# A helical minibinder against a Sphingomonas DUF6894 protein

The site on this DUF6894 domain-containing protein from Sphingomonas posed a mixed chemical problem. Its strands presented valine, methionine and threonine side chains, while the surrounding loops offered carboxylates and free backbone groups. A binder had to cover the nonpolar surface without stranding the polar groups beside it. Nothing was assayed, and all structures and binding effects here were predicted by a model.

Target sequence: MPIYYFEIADANPAIPCVGENLPSLAAARCFALKYAGLLIRDQGEVFWGGEEWVMTVSDVNHLTMFTIMICSTDAPATLNLKMLI

Starting minibinder, 92 residues: SIRETYEETQRRLSELLERARGNPEISALIQAFKAWDAQTMREIEELEEEVRRLGNSWEGRQKAKKLRMMKKAARKIWASHVNYAARLVANQ

Modelled complex:
């Protein structure tokens, strides 16, 4: 079974690269979403610290196969309330 | 800057392409990497222009976040292209 590597770009503190043997790229996509969900569940306060997370998934050759991008965006009400005071 | 990173990536891939002469599979892969990365840089530049046009509006700030993420992903992808191509050339 091929191995896939899962990394979070520029995490602070650093998150160790995870390796997982999976039967296909399709399985790697599903695992990536599951793993991202676990990180959001366990790291939610850090997520709201403002950093955008990019998970990079690579194959046995360390060639990047896809990325998952996770971010939040403030609505105008949040910004405008502060600016209108 | 992302443009400096892009230009260095293209320079490195071009050097590797020269060293891959005589190996058509490696040459074709490096050419594909160069083309894919060029397309990504065009997409980044298009979004950069859109962000500049929108300014410090709510929509502009949302697209600026998308732009930052695209740049992070691009740097990783481009580095993986160069590193893999370098390994292929070294082992040919």

The starting design laid its third helix across the site. At one end, binder W58 and R61 lay along the stretch from target D74 to L79. In the middle, binder M69 and K72 met target V54, and at the other end binder S80 and Y84 met the loop from target N61 to T64. Each trial made one mutation in the binder and compared it with the running best. Both chains had a methionine numbered 69.

## The central strands and the loops on either side

In trial 1, K72I made predicted binding stronger. The lysine had formed a salt bridge with target E51, hydrogen-bonded to the backbone of target E52 and rested against target V54. Isoleucine kept only the valine contact. Elsewhere, binder W58 gained target L79 and binder K76 gained target T56, while binder F33 eased away from target L63 and binder K65 from target S72. A branched hydrocarbon probably suited the valine well enough to outweigh the lost polar bonds. K72I was carried forward.

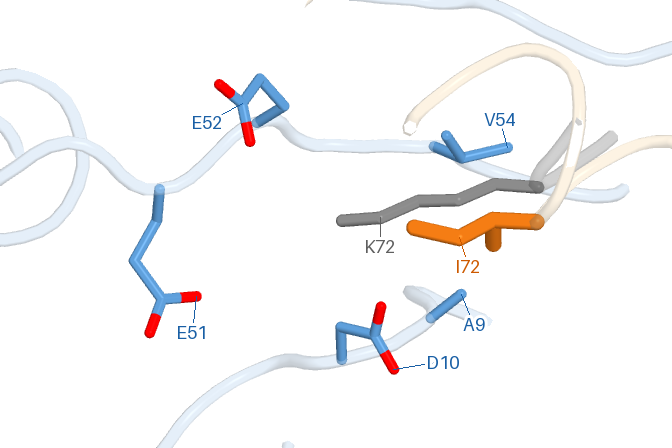
K72I, with the old side chain in gray, the new one in orange, and target A9, D10, E51, E52 and V54 in blue. Each close-up shows one of several predicted models, with close polar atoms joined by dashes; the text follows the consensus of the predictions, so the two can differ.

Trial 2 tested M69I, and computed binding went down. Isoleucine touched the same target residues as the methionine had, E52, V54, M69 and C71, and binder F33 regained target L63. These contacts did not explain the drop, though a flexible, unbranched chain may have fitted the surface more closely.

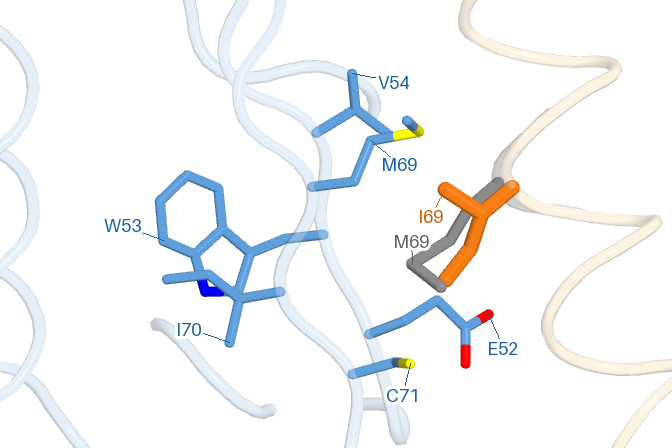
M69I beside target E52, V54, M69 and C71.

M69K, in trial 3, underperformed in silico. The complex could not be placed reliably, leaving no new contacts to inspect. Lysine is flexible like methionine, but its charge would plausibly be costly to bury against target V54, M69 and C71. The binder kept its methionine.

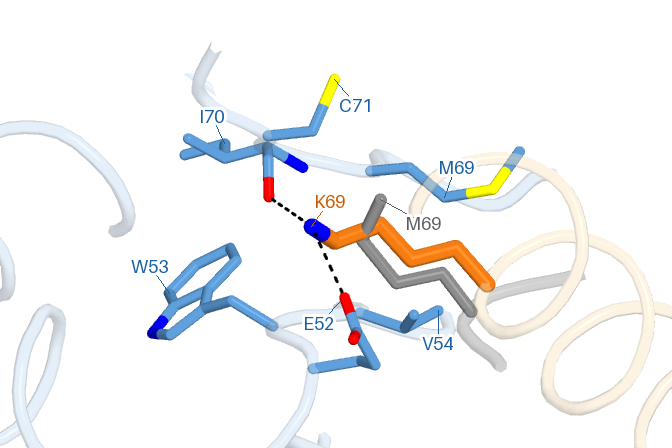
M69K with target E52 to V54 and M69 to C71.

With Y84T in trial 4, the modelled interaction got much weaker. The tyrosine had lain against target N61 and L63, whereas the threonine variant had no dependable binding geometry. A short side chain probably could not replace the ring's broad surface on this loop.

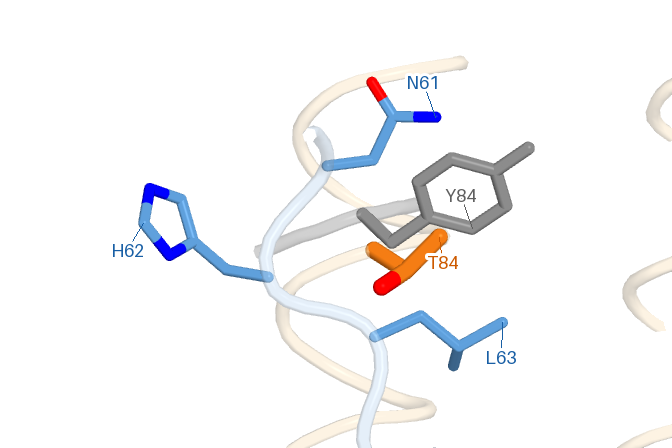
Y84T near target N61, H62 and L63.

Trial 5, W58Y, left predicted binding about the same. Like tryptophan, tyrosine hydrogen-bonded to the backbone of target D74 and contacted target D74, A75 and L79, and it also reached target P76. Either aromatic hydrogen-bond donor seemed adequate, and W58 stayed.

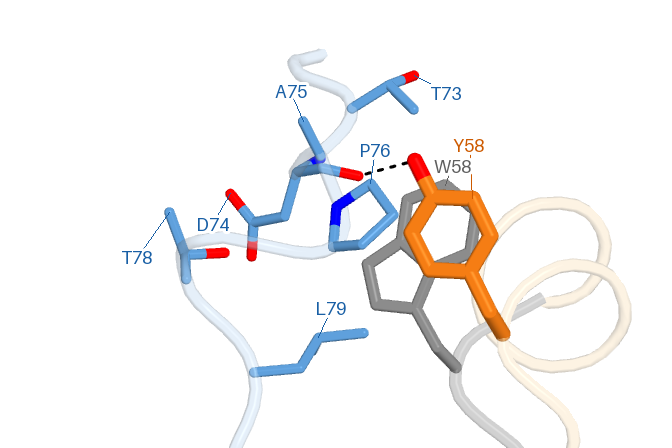
W58Y alongside target D74, A75, P76 and L79.

In trial 6, A73I sent computed binding down. The alanine had sat against target T67, and no trustworthy arrangement emerged with isoleucine. The helix may have run too close to the strand here to accommodate much more than a methyl group.

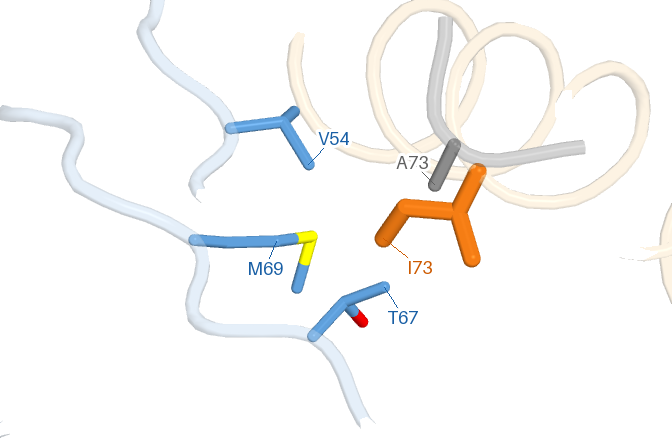
A73I facing target V54, T67 and M69.

## The two ends of the interface

Trial 7 introduced F33I, and predicted binding was far weaker. This phenylalanine on the binder's second helix had only grazed target L63, and the variant's placement was uncertain. So small a contact hardly accounted for the loss. The ring may instead have supported the binder's own helical packing.

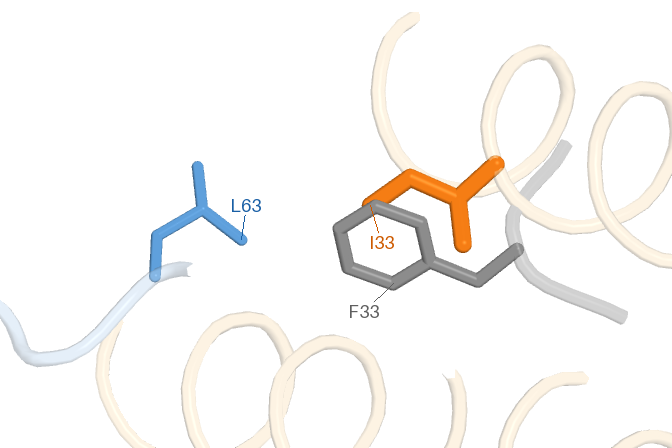
F33I and target L63.

After R61K in trial 8, the modelled interaction was essentially unchanged. Arginine had just brushed target L79, and lysine found no lasting partner. The position appeared to contribute little with either residue, and the running best retained R61.

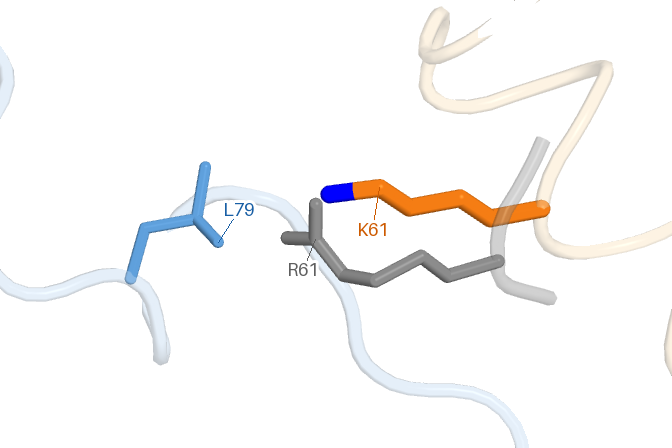
R61K and target L79.

In trial 9, Q62V sent computed binding sharply up. Glutamine had hydrogen-bonded to target T73 in the starting design, but in the running best it merely leaned on that residue, as valine now did. Nearby, binder K65 gained a salt bridge with target E52 and contacts with target S72 and T73, while binder W58 lost its packing against target D74 and L79. The compact valine may have let the helix settle differently, to the benefit of K65. Q62V joined K72I in the running best.

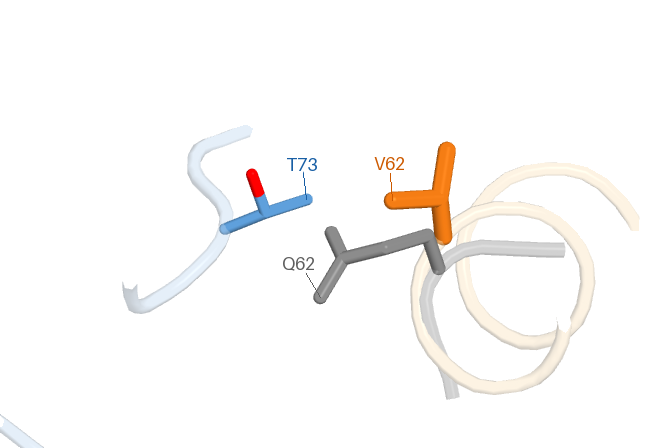
Q62V beside target T73, with the old binder laid onto the new pose.

Y84R, in trial 10, underperformed in silico by a wide margin. Arginine kept the contact with target N61 and added a hydrogen bond to it, but gave up target L63. Binder K65 also lost its packing against target E52. Together with Y84T, this suggested that covering the leucine with a ring mattered more than a new polar bond.

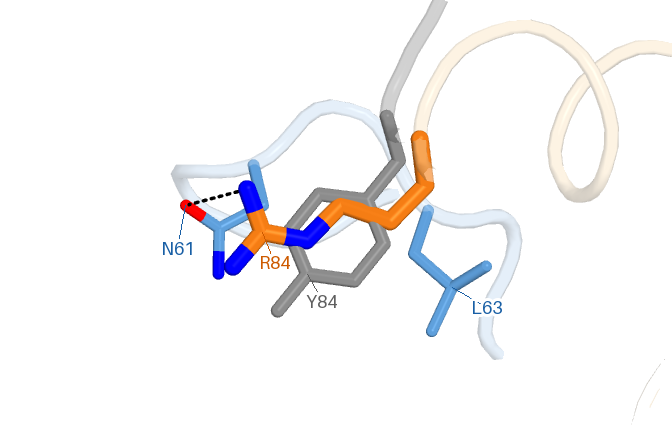
Y84R next to target N61 and L63.

Trial 11 made the mutation S80N, and the modelled interaction got much weaker. Asparagine preserved serine's contacts with target L63 and T64 and its hydrogen bond to the T64 backbone, adding another to the backbone of target H62. Farther along, binder A73 gained target M69 and binder K76 gained target V54. However, binder V62 left target T73, and binder K65 lost a salt bridge with target E51 and its packing against target E52. The larger side chain probably shifted the helix, buying a local bond at a distant cost.

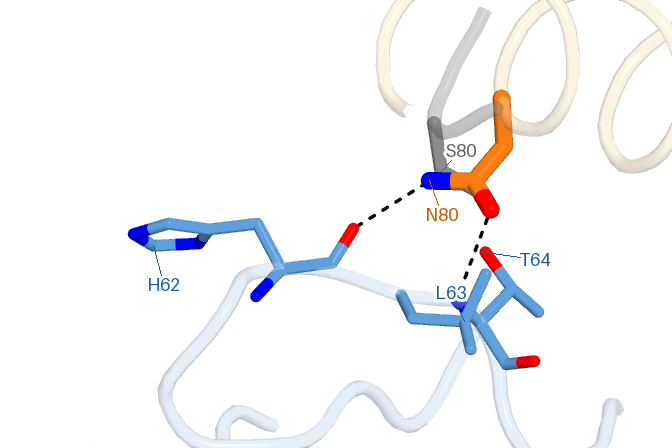
S80N against target H62, L63 and T64.

## The nonpolar centre and its acidic rim

With K66L in trial 12, predicted binding was stronger. The lysine had made no persistent target contact, while leucine lightly touched target M69. Binder K65 lost its salt bridge with target E51 and its packing against target E52, so those losses alone were unlikely to explain the S80N result. The faint new contact was only a partial explanation here, and leucine's preference for helices may also have helped. K66L was carried forward.

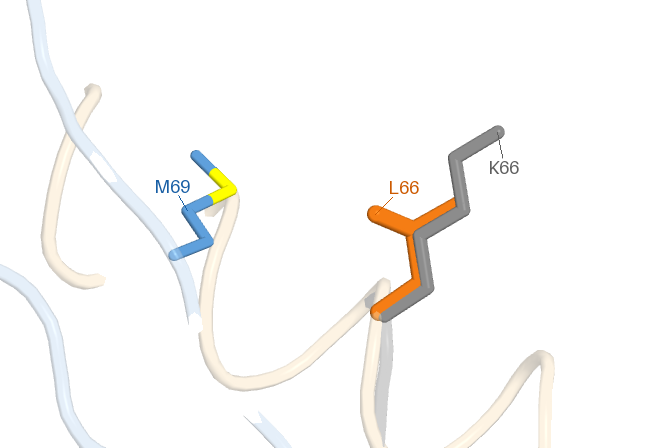
K66L and target M69.

Trial 13 repeated A73I on the updated running best, and computed binding fell steeply. This time the contacts could be read: isoleucine touched target V54 and M69 as well as alanine's partner, target T67. Reaching more residues did not mean fitting better, and both trials were consistent with crowding between helix and strand.

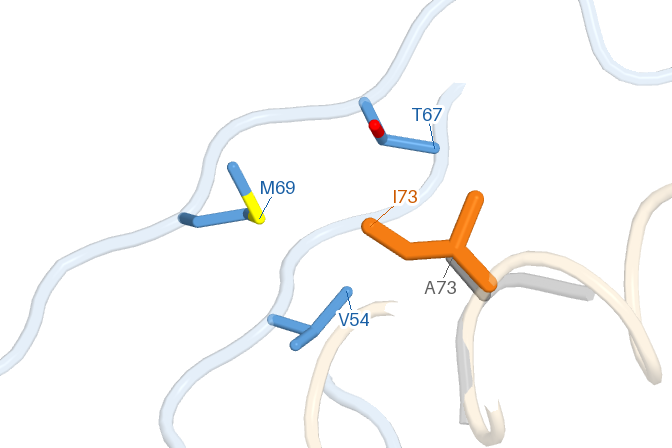
A73I among target V54, T67 and M69.

In trial 14, I72G made the modelled interaction far weaker. Glycine gave up the contact with target V54, and binder K76 lost target T56. Removing the side chain probably uncovered nonpolar surface, and glycine's flexibility may also have loosened the helix.

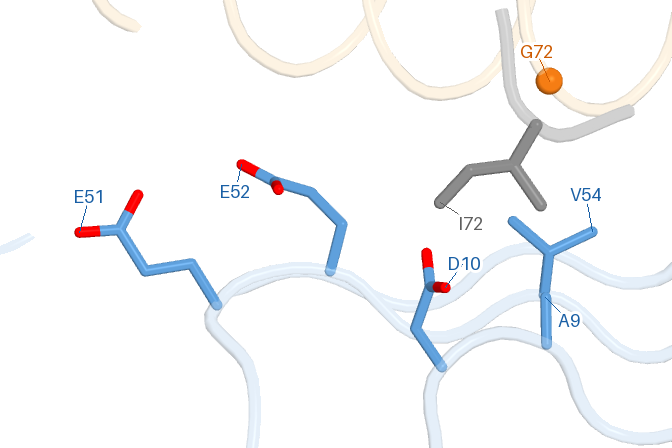
I72G with target A9, D10, E51, E52 and V54.

R68I, in trial 15, underperformed heavily in silico. Arginine had both lain against target E52 and formed a salt bridge with it. Isoleucine kept the contact without the charge pairing, and binder M69 picked up target I70. Unlike binder position 72, this position appeared to need its positive charge.

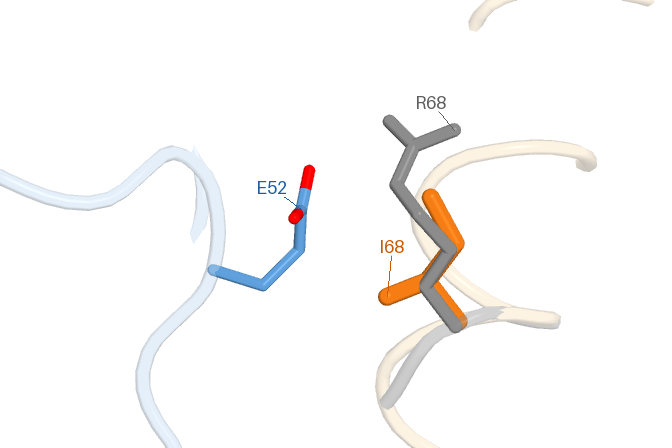
R68I beside target E52.

Trial 16 tested M69Y, and predicted binding was much weaker. Tyrosine retained all of methionine's partners and added target W53 and I70, hydrogen-bonding to both backbones. Binder F33 gained target L63, while binder R87 lost its packing against target N61. The richer contacts did not account for the result. Taken with M69I and M69K, it suggested that this spot favored a slender, pliable, uncharged side chain.

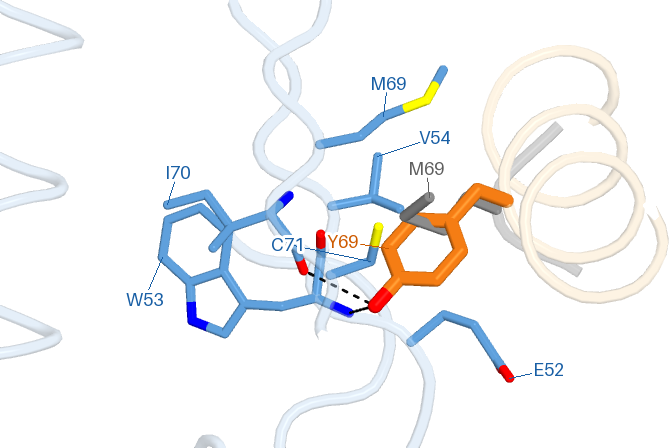
M69Y amid target E52, W53, V54, M69, I70 and C71.

In trial 17, I72K restored the original lysine, and computed binding went down. Lysine still touched target V54 and recovered the hydrogen bond to the backbone of target E52, though not the salt bridge with target E51. This agreed with trial 1 in pointing to nonpolar coverage as the position's main job.

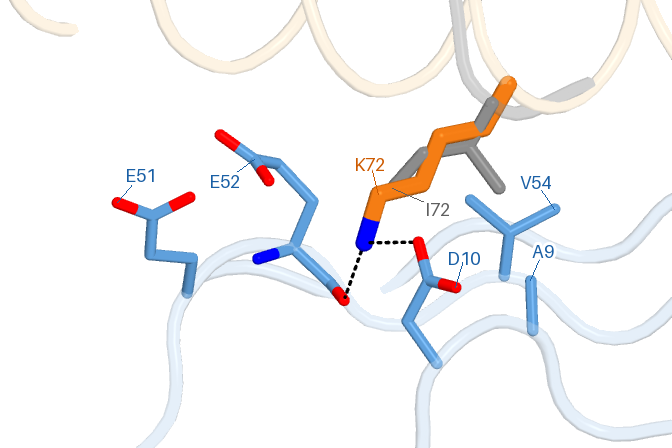
I72K near target A9, D10, E51, E52 and V54.

With R68W in trial 18, the modelled interaction got far weaker. Tryptophan touched target E52 and hydrogen-bonded to it, but could not form the salt bridge. Binder K65 lost its contact and backbone hydrogen bond with target S72, and binder M69 lost target E52, although binder F33 gained target L63. As with R68I, the missing charge was a likely cause, perhaps compounded by the ring's bulk.

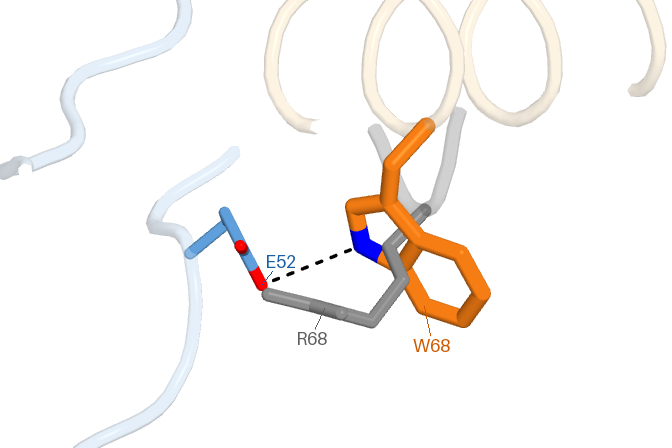
R68W next to target E52.

## The interface as a whole

The overall best design was K72I+Q62V+K66L. It far outperformed the starting design in silico, and its interface was predicted with confidence.

Final sequence: SIRETYEETQRRLSELLERARGNPEISALIQAFKAWDAQTMREIEELEEEVRRLGNSWEGRVKAKLLRMMKIAARKIWASHVNYAARLVANQ

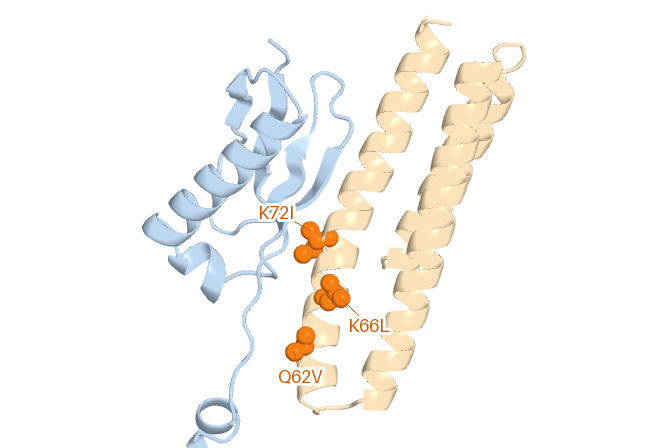
The whole final complex, with the target in pale blue, the binder in pale orange and the side chains that differ from the start as orange spheres.

The predictions favored a helix with closely fitted nonpolar side chains at its centre: methionine at binder position 69 against target V54, M69 and C71, isoleucine at 72 on target V54, and a small alanine at 73 over target T67. Valine at binder position 62, against target T73, and leucine at 66, near target M69, were preferred to the polar residues they replaced.

Around that centre, the predictions favored arginine at binder position 68 to pair with target E52, a small serine at 80 to bond with the backbone of target T64, and tyrosine at 84 to cover target N61 and L63. Binder F33 was worth keeping despite its marginal contact, whereas positions 58 and 61 tolerated conservative changes. In the final model, binder K65 and K76 formed salt bridges with target E52 and E7, respectively, and binder R87 bonded to the backbone of target N61, though none of these three was mutated.

The predictions argued against branching, charge or a ring at binder position 69, glycine or lysine at 72, extra bulk at 73 or 80, a neutral residue at 68, and removal of the rings at 33 and 84. Added contacts and hydrogen bonds often came with weaker predicted binding, so a side chain's size and chemical match appeared to matter more than how much of the target it touched.